The starting design is a 79-residue minibinder with three helices, and the calculation finds no dependable way to seat it on its target, a type 11 methyltransferase from Flavobacteriaceae (possibly a single domain of that protein). All structures and binding outcomes here are computed, and none comes from an experiment.

Target sequence: MDVTIYKTNVNNEHVAQQVITQLQAIIPDFMINFDLEDCDNILRLSGNRMVSDLVIQCLTSNGFECSEIV

Starting design: QRQRMSEADRRRLNNIKEQIYQIRRQIRKLNPARADRLRREDQAIRRDFAANEFKGFDEFEAEQDKLEAKLKAAIKAEQ

Here is the predicted structure of the unmutated complex.
């Protein structure tokens, strides 16, 4: 199980839940959560395959910034 | 010559990313001044790794472990 984290500018719980719902439909095999208390509004994924292009495309198509951390 | 990353190295990097996430979550539990100091230490360690200032994963992991130990001690002291 591999963890990937992303810096975002998603800053409210309602939008975060909408993004999670969209991502869950695309990558139903992943655990997905936001940590909006983090100053970088962290998006955390846990799964077994590479999906960073999909995640970044999903957030950017919704008008948000998203970049993978380390 | 192309640089390659083994499956073992990819898994180490993913475990390091999880450790970074958990450290960031725990730092928020501290008083603001101490949290700011530890957040700056975390950022410096990641910056040095990204700039290839570490010779490999072992040095990066050792610095992360030291930071985590400081964090655990600080949280206990504030309880």
């Amino acid at each position: 199980m591999d963890v990937t984290i992303y810096k975002t500018n998603v800053n409210n719980e309602h939008v975060a839940q909408q993004v999670i719902t969209q991502l869950q439909a695309i990558i139903p095999d992943f655990m997905i959560n936001f940590d909006l208390e983090d100053c970088d509004n962290i998006l955390r994924l846990s799964g077994n395959r590479m999906v960073s292009d999909l995640v970044i495309q999903c957030l950017t198509s919704n008008g948000f910034e998203c970049s993978e951390i380390v | 010559q192309r640089q390659r990353m083994s499956e073992a190295d990819r898994r180490r990097l993913n475990n390091i990313k999880e450790q970074i996430y958990q450290i960031r979550r725990q730092i928020r539990k501290l008083n603001p001044a101490r949290a700011d100091r530890l957040r700056r230490e975390d950022q410096a360690i990641r910056r040095d790794f990204a700039a290839n200032e570490f010779k490999g994963f072992d040095e990066f992991e050792a610095e992360q472990d030291k930071l985590e130990a400081k964090l655990k001690a600080a949280i206990k002291a504030e309880q």

Each mutant is made from, and compared with, the working design, the best one found up to that point.

## Mutant 1

K17S + R39H is predicted to boost binding. The binder now has a defined position: Ser17 on helix 1 hydrogen-bonds to the backbone of the target's Val70, while His39 on helix 2 rests against target Cys39 and hydrogen-bonds to Asp40. Either replacement could be responsible, and both enter the working design.

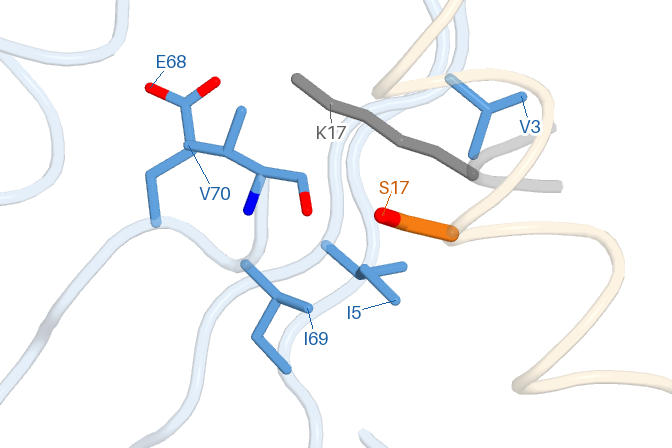
K17S near target Val3, Ile5, Glu68, Ile69 and Val70, with the old side chain in gray, the new one in orange and target residues in blue. Throughout, dashed lines are the polar contacts of just the one model drawn; the text counts only contacts that most of the models share.

## Mutant 2

K66R leaves predicted affinity about the same. Neither basic side chain makes lasting contact with the target from this site on helix 3, and Lys66 stays.

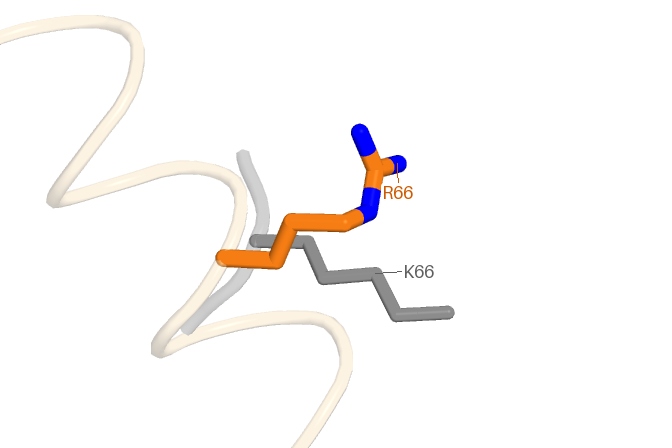
K66R, with no target residue close enough to draw.

## Mutant 3

Y21F is strongly disfavored by the calculation. On helix 1, Tyr21 lies against target Ile5, Asp35, Asp38 and Ile42 and hydrogen-bonds to Asp35; with phenylalanine, no reliable binding arrangement emerges. Only the hydroxyl is removed, which suggests that this partly acidic patch needs a polar group on the ring. Tyr21 is kept.

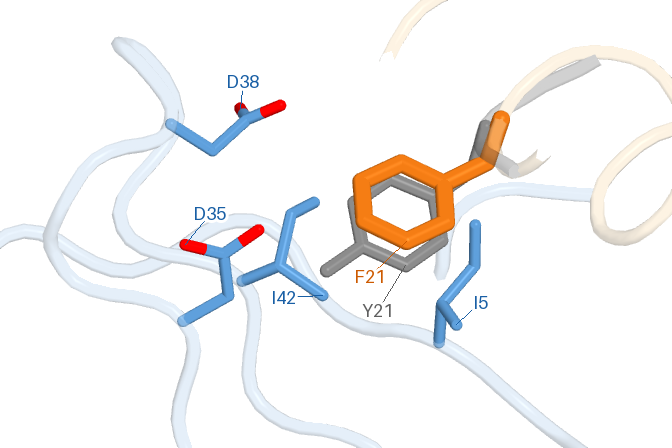
Y21F laid onto the earlier design's pose, beside target Ile5, Asp35, Asp38 and Ile42.

## Mutant 4

R24I + A62K brings a large predicted loss and leaves the binder's placement uncertain. Arg24 on helix 1 forms a salt bridge with target Asp38, which isoleucine cannot do, whereas Ala62 on helix 3 has no persistent target contact. The missing charge pair is the likelier cause, though the replacements are not separated. Both are discarded.

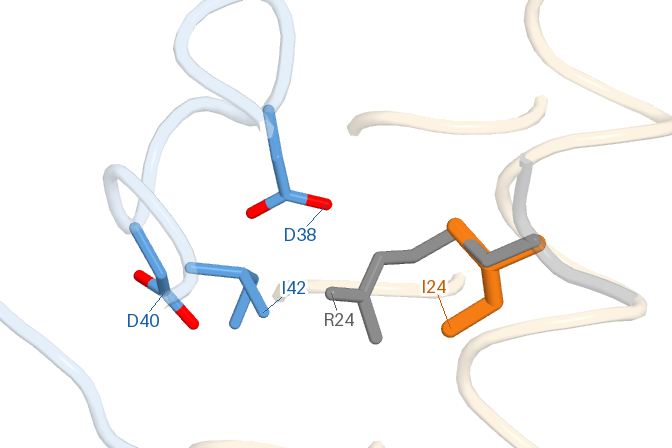
R24I laid onto the earlier design's pose, beside target Asp38, Asp40 and Ile42.

## Mutant 5

With R28H, predicted affinity decreases. Arg28 on helix 1 forms salt bridges with target Asp35 and Asp38 and lies against the latter, while the mutant cannot be placed with confidence. Shorter, mostly neutral histidine probably cannot supply these interactions at this stage, so arginine remains.

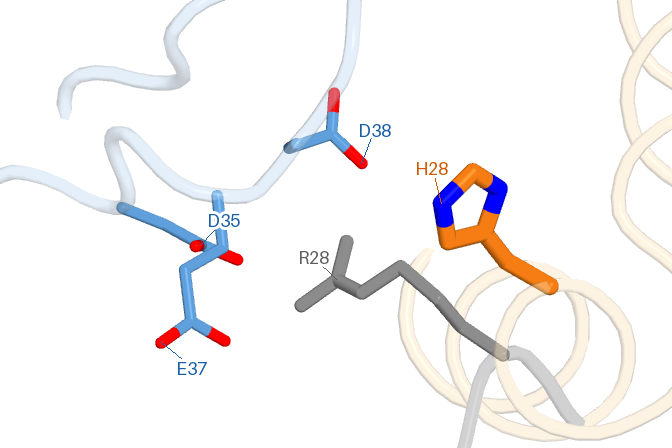
R28H near target Asp35, Glu37 and Asp38.

## Mutant 6

L13A is computed to be favorable. Leucine and alanine both meet target Val70 from helix 1, so the contacts alone do not explain the gain. The smaller side chain may let the helix settle more comfortably against the end of the target chain. Ala13 joins the working design.

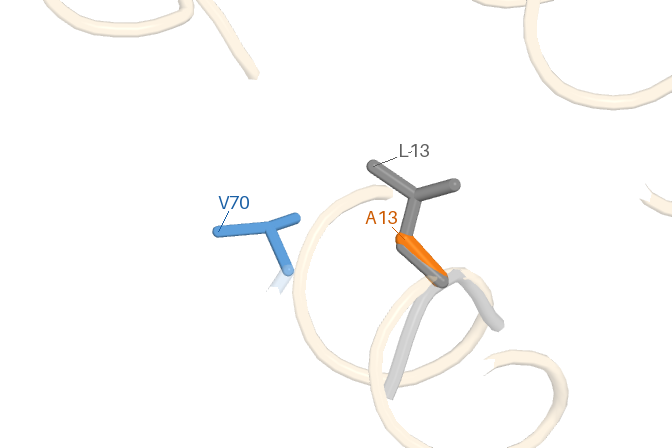
L13A beside target Val70.

## Mutant 7

For R47Q, the calculation shows essentially no change. This helix 2 position holds no regular contact with the target, whether charged or neutral. Arg47 is retained.

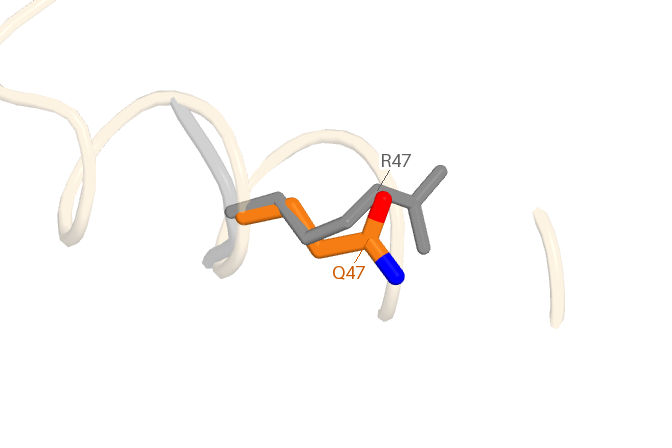
R47Q, with no target residue within drawing range.

## Mutant 8

E18N + D48K + D58A gives a predicted gain. On helix 1, Asn18 keeps the glutamate's packing against target Val3 and trades its salt bridge with Arg44 for a hydrogen bond. Binder positions 48 (helix 2) and 58 (helix 3) stay out of the interface, although the binder's Gln64 gains a hydrogen bond to the backbone of target Val70.

Together the replacements make the binder more positive, which may suit the acidic target surface. None can be credited individually, and all are carried forward.

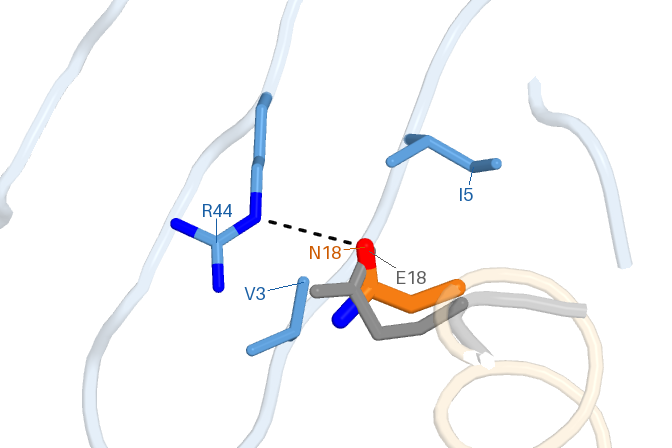
E18N near target Val3, Ile5 and Arg44.

## Mutant 9

Q3G + Q43E is favored by the calculation. Position 3, in the binder's opening loop, has no stable target contact before or after. On helix 2, Gln43 grazes target Lys7 and Asp40, and Glu43 puts a negative charge near Asp40, normally a repulsive arrangement. The contacts do not account for the gain, but both replacements are adopted.

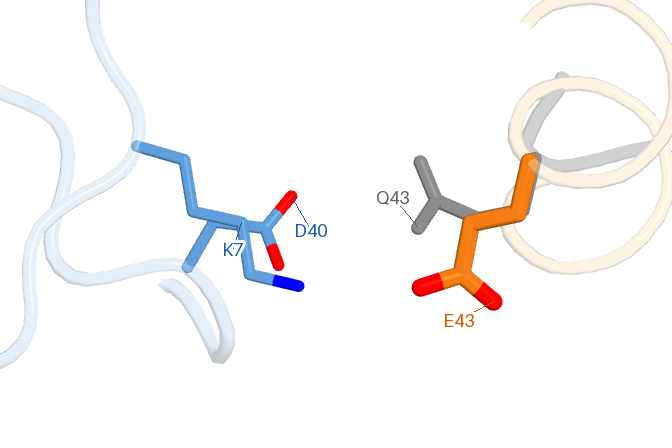
Q43E near target Lys7 and Asp40.

## Mutant 10

R11N + R28N is predicted to diminish binding. Arg11 on helix 1 packs against target Asp2 and forms a salt bridge with it, whereas Asn11 offers only a hydrogen bond. The binder's Arg28 by now merely brushes target Cys39, and Asn28 has no lasting contact. This points toward position 11 without isolating it. Both arginines stay.

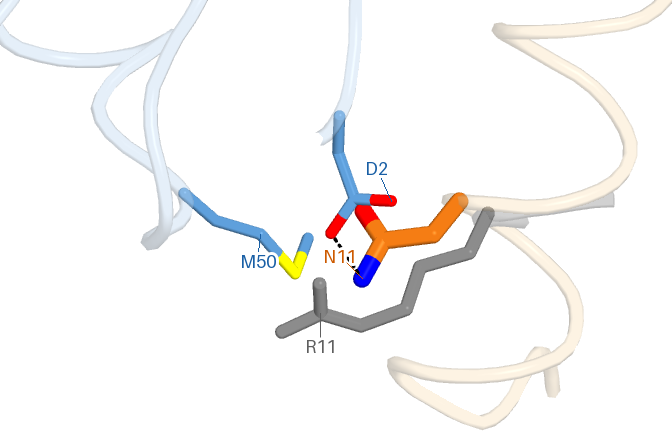
R11N near target Asp2 and Met50.

## Mutant 11

R2L + A13L is computed to be unfavorable. In the binder's opening loop, Arg2 skims target Glu68 and Val70, while Leu2 packs against Val70, as does the restored Leu13. Hydrogen bonds disappear from binder Asn18 to target Arg44 and from binder Gln64 to the Val70 backbone. Extra bulk may shift the binder, consistent with the earlier preference for Ala13. Neither replacement is kept.

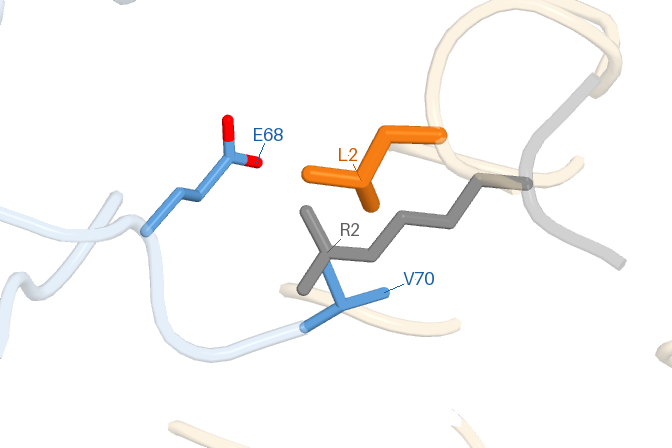
R2L near target Glu68 and Val70.

## Mutant 12

R28A is about neutral in the calculation. The slight contact with target Cys39 goes, but binder Asn18 gains packing against target Ile5, and binder Arg25 pairs with target Glu37 and rests on Asp38. Arg28 no longer has the salt bridges it had when histidine was tried, which may explain why it is now dispensable. The working design is unchanged.

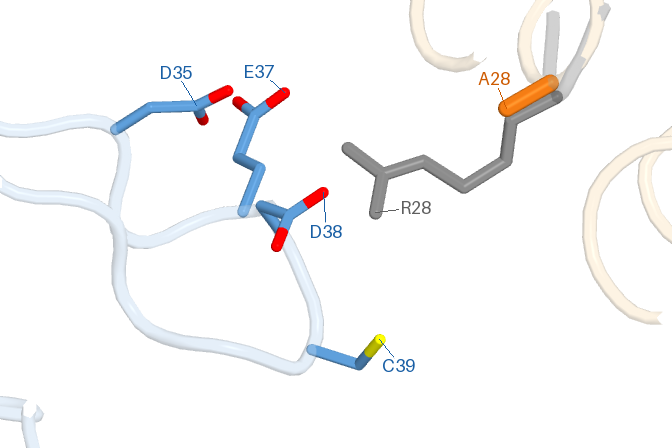
R28A near target Asp35, Glu37, Asp38 and Cys39.

## Mutant 13

Predicted affinity increases with R46K. Arg46 on helix 2 lies against target Ile69 and hydrogen-bonds to the Val70 backbone, whereas Lys46 only grazes these residues. Binder Gln64 also loses its hydrogen bond to Val70. The thinner set of contacts does not explain the gain, although lysine may relieve crowding here. It enters the working design.

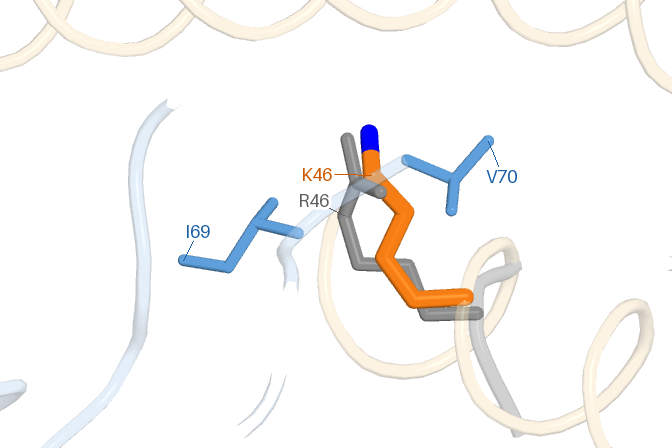
R46K near target Ile69 and Val70.

## Mutant 14

R2L + N14S results in a predicted loss. Binder Leu2 again packs against target Val70. On helix 1, Asn14 hydrogen-bonds to target Thr4 and Glu68, but the shorter serine keeps only Glu68. Losing that bridge between neighboring parts of the target is a plausible cause, though this pair alone cannot establish it. Both replacements are dropped.

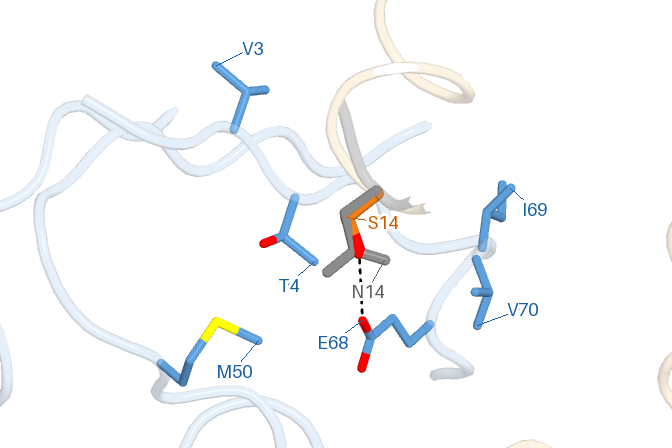
N14S near target Val3, Thr4, Met50, Glu68, Ile69 and Val70.

## Mutant 15

R10N is predicted to diminish binding sharply. Arg10 on helix 1 lies along target Met50 and forms a salt bridge with Glu68; the mutant has no well-defined position on the target. Asparagine lacks both the length and the charge that this site appears to need. Arg10 remains.

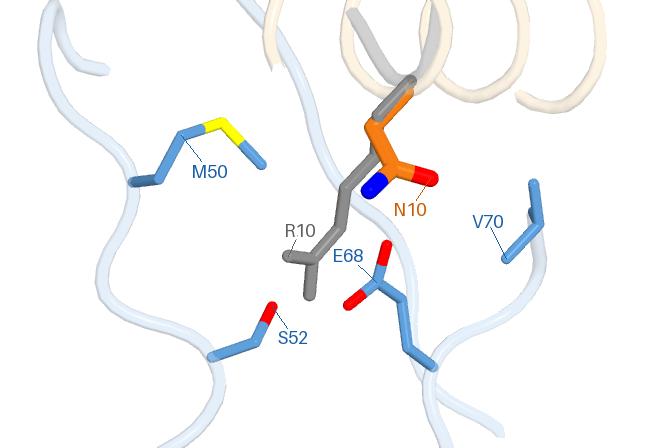
R10N laid onto the earlier design's pose, beside target Met50, Ser52, Glu68 and Val70.

## Mutant 16

With A13V + E43W, predicted affinity falls steeply, and no trustworthy complex is found. Binder Ala13 sits against target Val70, and binder Glu43 near target Asp40. Branched valine may crowd the first site and is less suited to a helix, while tryptophan may be too large for the second. Their effects cannot be separated, and neither is adopted.

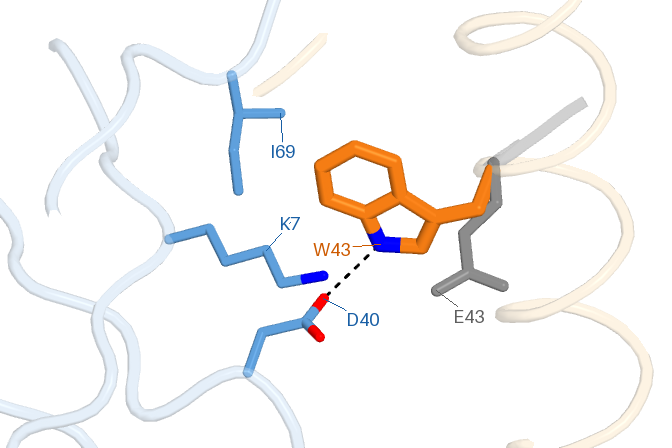
E43W near target Lys7, Asp40 and Ile69.

## Mutant 17

R2L alone makes little computed difference. Binder Arg2 lightly touches target Glu68 and Val70, and Leu2 only brushes Val70. This implicates N14S in the loss seen in mutant 14 and, less directly because the background differs, A13L in mutant 11. Arg2 stays.

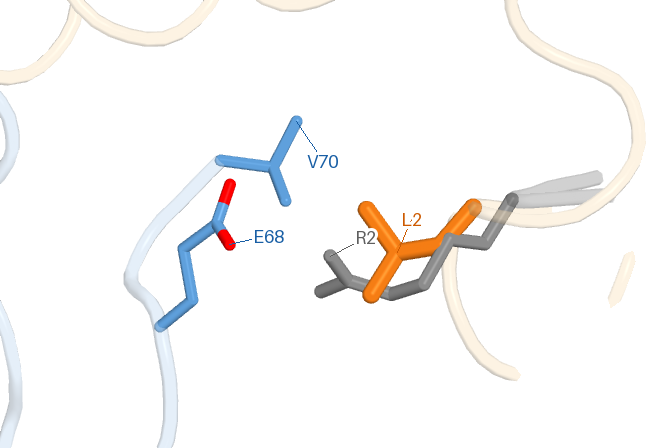
R2L beside target Glu68 and Val70.

## The final design

The best design overall is mutant 13, carrying Q3G + L13A + K17S + E18N + R39H + Q43E + R46K + D48K + D58A. It is predicted to bind far better than the start, with a confidently modelled interface.

Final sequence: QRGRMSEADRRRANNISNQIYQIRRQIRKLNPARADRLHREDEAIKRKFAANEFKGFAEFEAEQDKLEAKLKAAIKAEQ

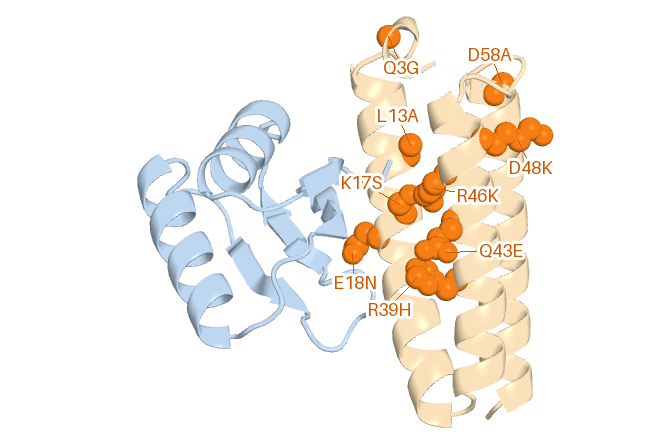
The whole final complex, with the target in pale blue, the binder in pale orange and side chains that differ from the start as orange spheres.

## What the target wants

The predictions favor an interface carried by helix 1, with long, positive side chains facing the target's acids. Binder Arg10 pairs with Glu68, Arg11 with Asp2, Arg24 with Asp38 and Arg25 with Asp35; the first two also cover target Met50. Position 21 calls for tyrosine, whose ring meets target Ile5 and Ile42 while its hydroxyl reaches Asp35. The clearest evidence, from single replacements, supports Arg10 and Tyr21.

Between these anchors, the models favor compact polar residues. Binder Asn14 links target Thr4 and Glu68, Asn15 bonds to Asp2 and the Val3 backbone, Ser17 to the Val70 backbone, and Asn18 to Arg44. From helix 2, His39 bonds to target Asp40. Binder Met5, Phe49 and Phe60 surround target Val70, where the calculation prefers a small alanine at binder position 13 and lysine over arginine at 46.

The predictions argue against removing the Tyr21 hydroxyl, shortening Asn14, neutralizing Arg10 (and probably Arg11 or Arg24), or adding bulk at position 13. Binder positions 2, 47 and 66 tolerate the single replacements tried, while the value of Arg28 appears to depend on the surrounding design.